Mutating an antibody Fv against the Vibrio antitoxin YwqK

The target is YwqK, or possibly one domain of it: MIMRVTEEELEFEDDALIYNGGLFTGVVFSTYSNGTLREEHSYVNGFLEGKCKEWHENGQLSKEWTQCSGNNSMLISQWYENSTCKSRGTYEHGVELNYIEWDKNGHLIEERELEVGSNLHQYLEKMRKLSAR

The starting antibody Fv is: VH: DVQLQESGPSLVKPSQTLSLTCSVTGDFIVVDSWSWIRKFPGNRLEYMGYVHYFGLTIYNPSLKSRISITRDTSKNQYYLDLNSVTTEDTATYYCANVRNDYWGQGTLVTVSA VL: DIVLTQSPATLSVTPGNSVSLSCRASQSISKNLHWYQQKSHESPRLLIKYASTLESGIPSRFSGSGSGTDFTLSINSVETEDFGMYFCQQRRLRARTFGGGTKLEIK

The starting site is largely acidic on one side, where the light-chain CDRs meet target E7, E8, E11 and D14, along with the aromatic F12. Heavy CDR-H1 rests on the target helix bearing N119, L120 and Y123, while CDR-H2 reaches target H41, Q67, N71 and M74.

All structures and binding effects described here are computed, and none is measured. Numbering runs sequentially along each chain. Binder residues are labelled heavy or light, and the parent is the best design so far.

1. For the variant with heavy F28Y and light R92M, binding to the target probably deteriorates. In the parent, heavy F28 lies against the target helix, while light R92 forms a salt bridge with target E11 and hydrogen-bonds to the backbone of E8 and L10. Methionine has neither arginine's charge nor its donors, a plausible cost, but the variant has no reliable pose in which to check this.

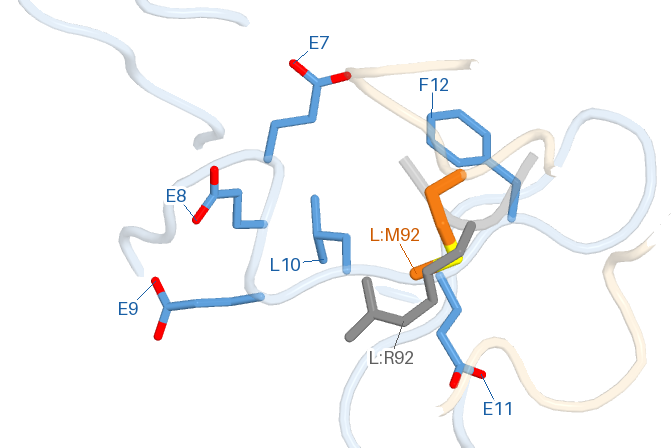
Light R92M near target E8, L10 and E11, overlaid on the parent's pose, with the old side chain gray, the new one orange and target residues blue. These views use one predicted model apiece and draw its polar contacts as dashes; the discussion ignores those that don't recur across predictions.

2. Heavy F54L with light Y50F and R92V is expected to lower affinity for the target. The variant's placement is uncertain. It gives up the heavy F54 ring that touches target Q67, N71 and M74, the light Y50 hydroxyl beside target D14, and the light R92 charge. Any of these losses could contribute.

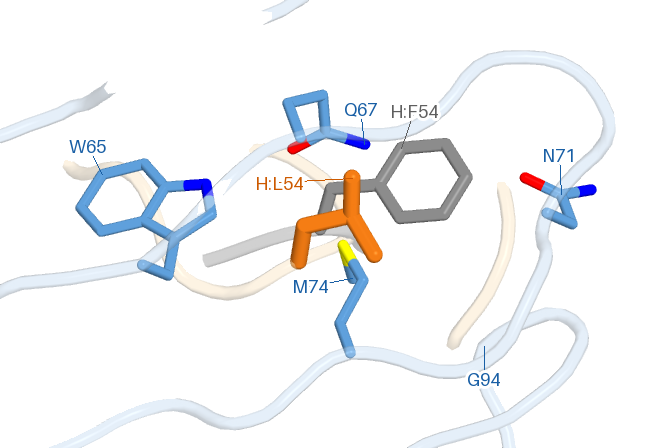
Heavy F54L, overlaid on the parent's pose, with target Q67, N71 and M74.

3. Benchmarked against the parent, the heavy F54L, light R92N variant ranks lower for predicted binding. No dependable pose emerges, even with light Y50 left intact. Asparagine at light 92 can donate hydrogen bonds, but it is short and neutral, so it cannot reproduce the salt bridge to target E11.

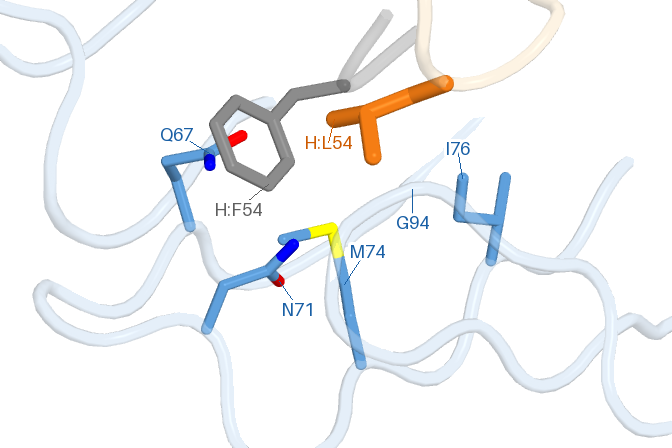
Heavy F54L beside target Q67, N71 and M74.

4. Introducing heavy L56A and light S30V decreases the computed affinity. Heavy L56 leans on target H41 in the parent, whereas light S30 only grazes target E11. Alanine offers less surface, and valine puts a nonpolar group near an acid, but the complex is too uncertain to show which matters.

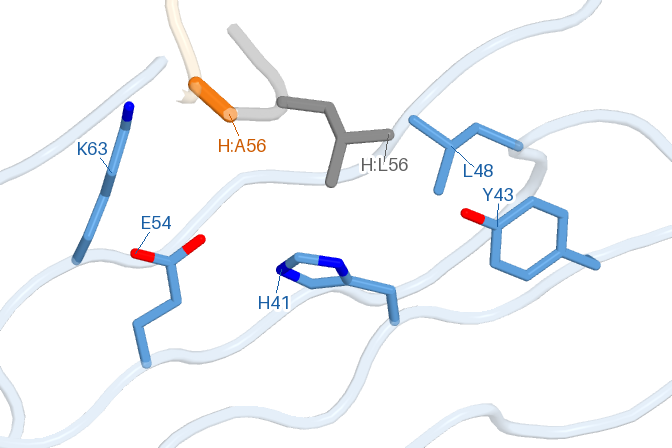
Heavy L56A near target H41, Y43 and L48.

5. Modelled binding by the heavy V30H, light R94W variant trails that of the parent. Heavy V30 normally nestles against target G94, V95 and Y123. Light R94 lies along target E7 and F12 and hydrogen-bonds to Y43. Both replacements bring rings that may fit poorly, although the new contacts cannot be assigned.

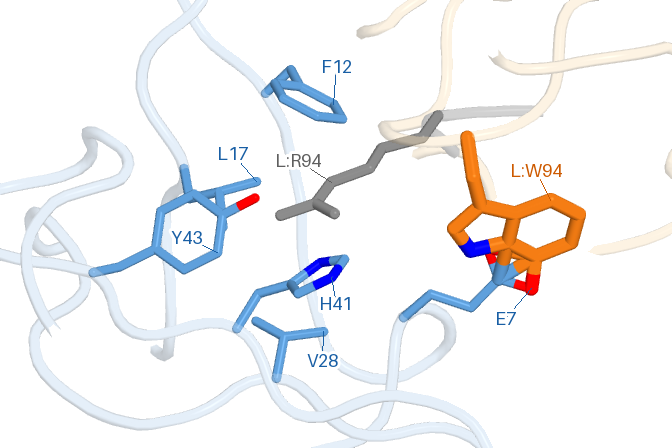
Light R94W among target E7, F12 and Y43.

6. With light N32F, the binder is predicted to hold the target about as firmly. The asparagine's hydrogen bond to the target F12 backbone gives way to a ring resting on E11, F12 and E13. The added surface seems to offset the lost bond, and the parent is kept.

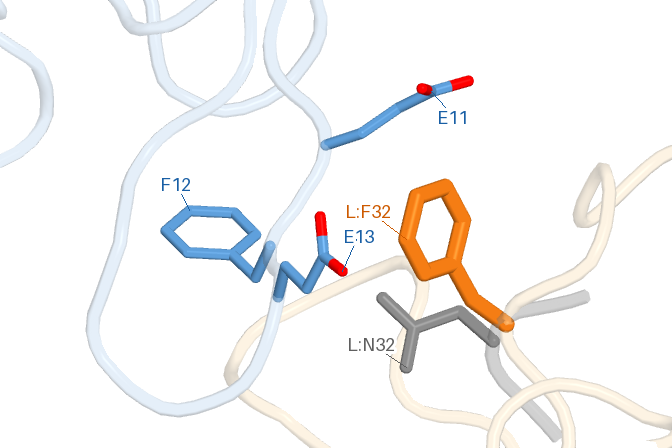
Light N32F alongside target E11, F12 and E13.

7. For the heavy R99Y variant, binding probably persists essentially unchanged. Arginine in CDR-H3 forms salt bridges with target D14 and D15, while tyrosine leans on D14 and hydrogen-bonds to D15. Heavy L56 also gains contact with target W65. A positive charge therefore appears dispensable at heavy 99, but with no advantage the mutation is not retained.

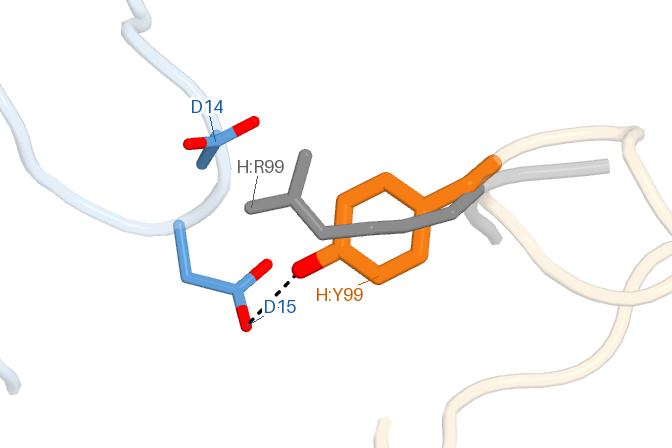
Heavy R99Y with target D14 and D15.

8. Heavy F54S with light R94L and A95H is expected to reduce affinity. Serine removes the heavy F54 ring, leucine removes the charge and side-chain hydrogen bonding of light R94, and histidine adds bulk where light A95 just brushes target E7. Without a trustworthy pose, these effects cannot be separated.

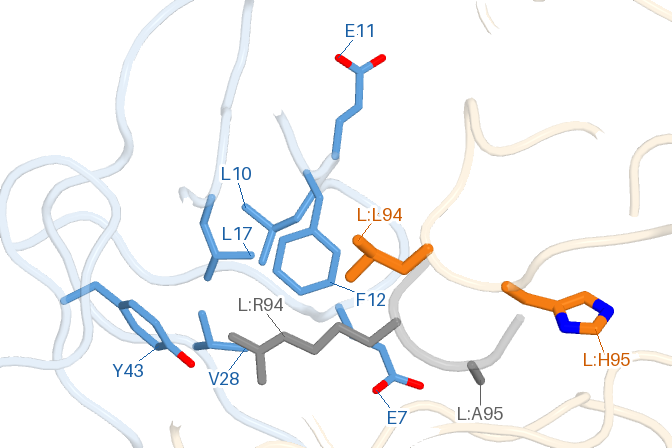
Light R94L and A95H near target E7, F12 and Y43.

9. Compared with the parent, the variant carrying heavy F28Y, heavy R99W and light Y50K ranks about equally for predicted binding. Heavy Y28 keeps the helix contacts with target N119, L120 and Y123, which hints that light R92M is the costlier mutation in variant 1. Heavy W99 rests on target D15 without the salt bridges, while light K50 replaces hydrogen bonds to target D14 with a salt bridge. Light N32 loses its bond to the target F12 backbone. The exchanges apparently balance, and the parent stays.

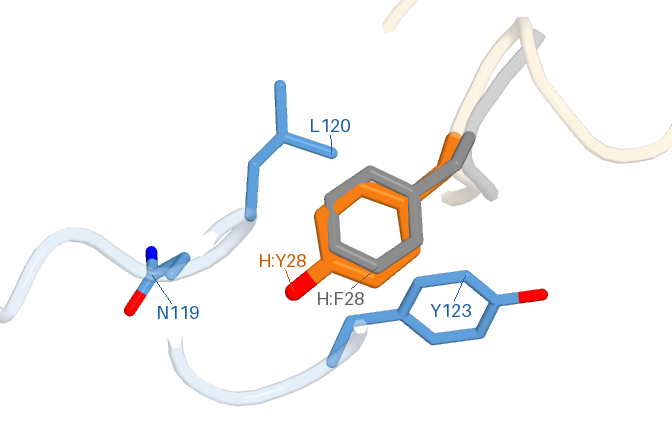
Heavy F28Y against target N119, L120 and Y123.

10. Introducing heavy F28N with light Y50H and R92H lowers the modelled affinity and leaves the pose unresolved. Asparagine offers the target helix little hydrophobic surface. Histidine is shorter than either residue it replaces and mostly neutral, so it may pair less well with target D14 and E11.

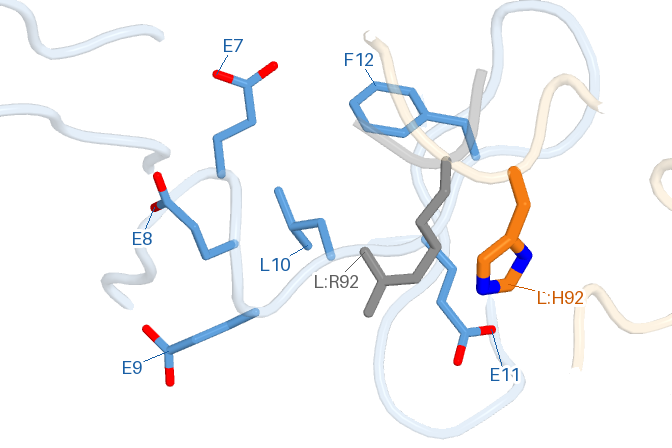
Light R92H near target E8, L10 and E11.

11. Predicted binding by the heavy F54N, light R94T variant falls below that of the parent. Both side chains shrink, and threonine is unlikely to span target E7, F12 and Y43 as light R94 does. This remains an inference, since the variant cannot be placed reliably.

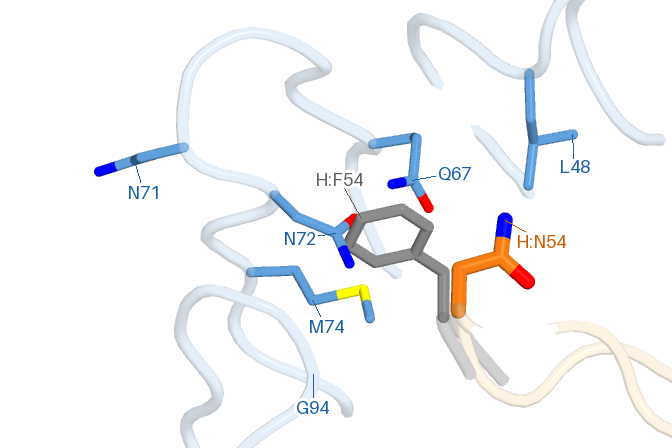
Heavy F54N near target Q67, N71 and M74.

12. With heavy F54N and light R94H, the binder is expected to hold the target less firmly. Exchanging threonine for histidine at light 94 does not restore a credible pose. Because this variant and the previous one share heavy F54N, neither reveals the cost of changing light R94 alone.

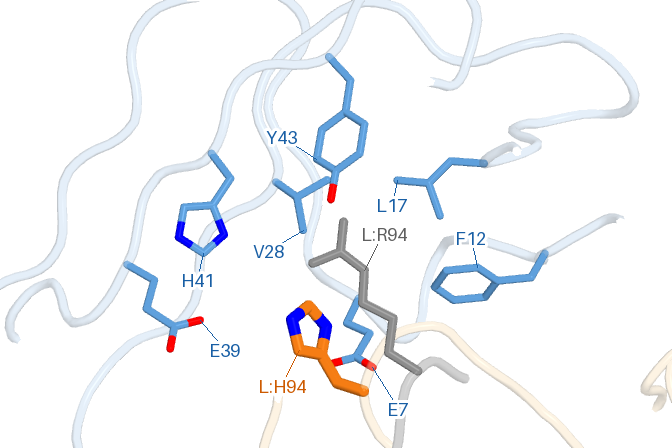
Light R94H, overlaid on the parent's pose, with target E7, F12 and Y43.

13. For the heavy V30S, Y53F variant, binding probably weakens. Serine reduces the nonpolar surface facing target V95 and Y123, and phenylalanine lacks the hydroxyl with which heavy Y53 can bond to target N71. Either could matter, and the predicted arrangement is too doubtful to decide.

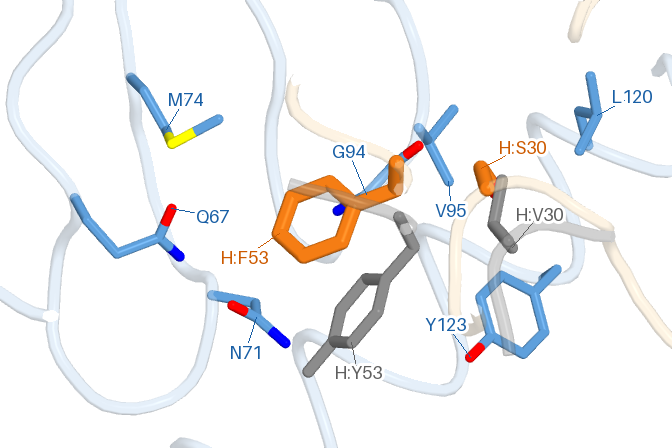
Heavy V30S and Y53F with target N71, G94, V95 and Y123.

14. Heavy L56V with heavy Y59W is expected to raise affinity for the target. Heavy V56 gives up the leucine's steady contact with target H41, and heavy 59 has no lasting target contact as either tyrosine or tryptophan. The contacts do not explain the gain. Both mutations pass into the new parent.

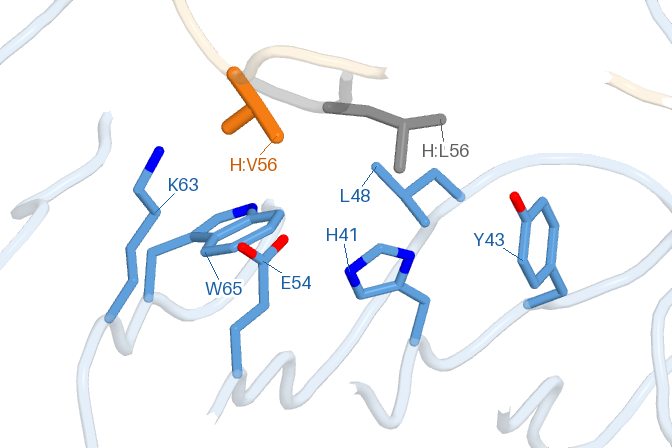
Heavy L56V near target H41, L48 and W65.

15. Set against this parent, the variant with heavy I58F, heavy R99K and light R94Y ranks higher for predicted binding. The pose shifts. Heavy F58 reaches target E7 and F12, where isoleucine makes no steady contact. Light Y94 gives up the arginine's salt bridges to target E7 and E39 in this parent, but lies against E7, E8 and F12 and hydrogen-bonds to E8. Heavy K99 skims target D15, while the arginine it replaces has by now lost steady contact.

Elsewhere, heavy H52 meets target D15 and heavy V56 meets target H41, although heavy D32 comes close to the like-charged D15. Heavy V30, light R92 and light L93 give up contacts with target L120, L10 and E8, respectively. Aromatic packing around target F12 may explain the gain, but no mutation is isolated. All three are carried forward.

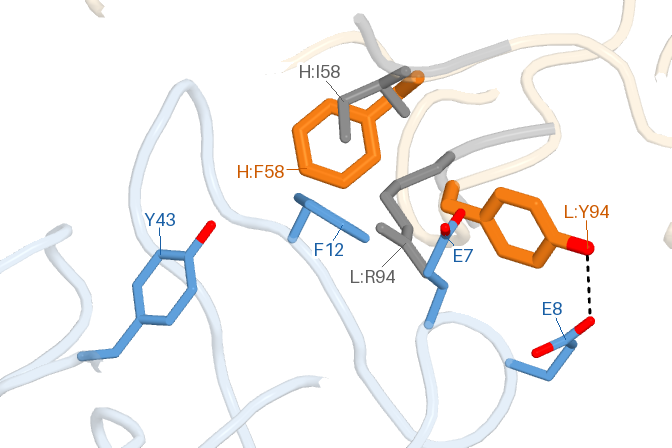
Light R94Y and heavy I58F with target E7, E8 and F12, with the old binder overlaid on the new pose.

16. Introducing heavy F58M and light R91I decreases the predicted affinity. Heavy M58 still touches target E7 and F12 and adds L17, while light 91 only brushes target F12 before and after. Heavy W59, P61 and K64 gain contacts, but heavy H52 leaves target D15 and light N32 loses its backbone partner, target F12. A flexible methionine may fit less well than a rigid ring, though the contacts give no clear explanation. The parent is unchanged.

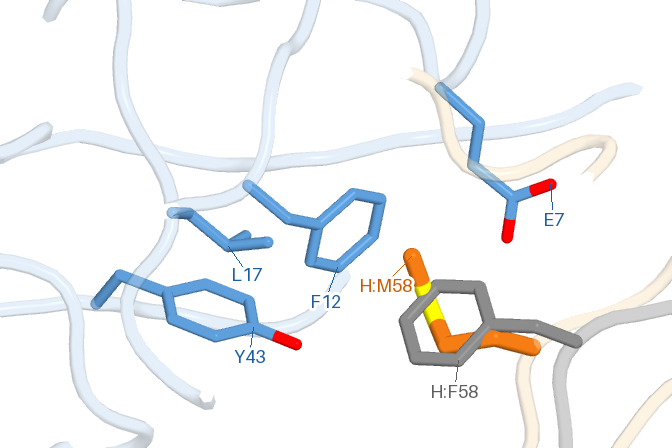
Heavy F58M beside target E7, F12 and L17.

17. Computed binding by the heavy F54Q variant far surpasses that of the parent. In the shifted pose, phenylalanine touches target L48 and Q67. Glutamine keeps the L48 contact and adds a hydrogen bond to that residue's backbone. Heavy H52 and K64 also bond to the backbone of target D15 and R38, respectively, and heavy Y53 settles against target F47. Light N32 and Y94 lose hydrogen bonds to target F12 and E8.

Glutamine's reach and amide group plausibly suit this loop edge. The earlier leucine, serine and asparagine substitutions come with other mutations and a different parent, so they are not direct comparisons. This mutation is retained.

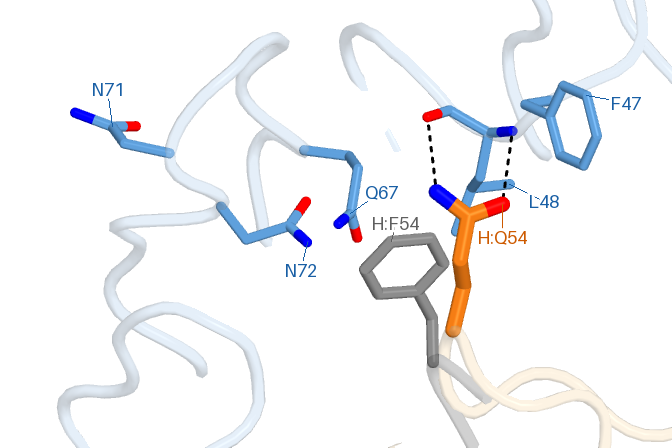
Heavy F54Q with target F47, L48 and Q67.

Variant 17 is the best design overall, with a confidently modelled interface and predicted binding far above that of the start. It carries heavy F54Q, L56V, I58F, Y59W and R99K, plus light R94Y.

Its sequence is: VH: DVQLQESGPSLVKPSQTLSLTCSVTGDFIVVDSWSWIRKFPGNRLEYMGYVHYQGVTFWNPSLKSRISITRDTSKNQYYLDLNSVTTEDTATYYCANVKNDYWGQGTLVTVSA VL: DIVLTQSPATLSVTPGNSVSLSCRASQSISKNLHWYQQKSHESPRLLIKYASTLESGIPSRFSGSGSGTDFTLSINSVETEDFGMYFCQQRRLYARTFGGGTKLEIK

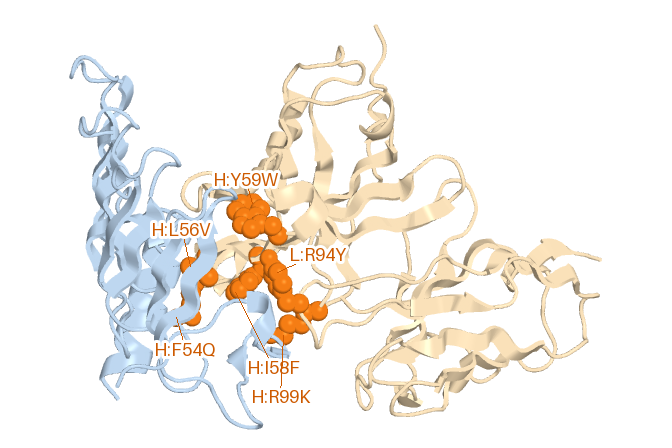
The final complex, with the target pale blue, the binder pale orange and side chains that differ from the start shown as orange spheres.

For this target, the predictions favor aromatic packing combined with well-placed polar groups. The clearest preference is glutamine at heavy 54, bonding to the target L48 backbone. Phenylalanine at heavy 58 and tyrosine at light 94, favored as part of one combination, cover target E7 and F12. An aromatic residue at heavy 28 and valines at heavy 30 and 31 suit the helix around target Y123, and valine at heavy 56 meets target H41, L48 and W65.

The target's acids take cations or hydrogen-bond donors: light R92 for E11, light Y50 for D14, and heavy S33 and K99 for D15. Light 32, light 50 and heavy 99 appear to tolerate some variety.

The predictions argue against replacing light R92, shortening light 94 or making heavy 28 and 30 polar, although each warning rests on combined mutations. They also caution against choosing by added contacts alone, since a variant can touch more of the target and still rank lower.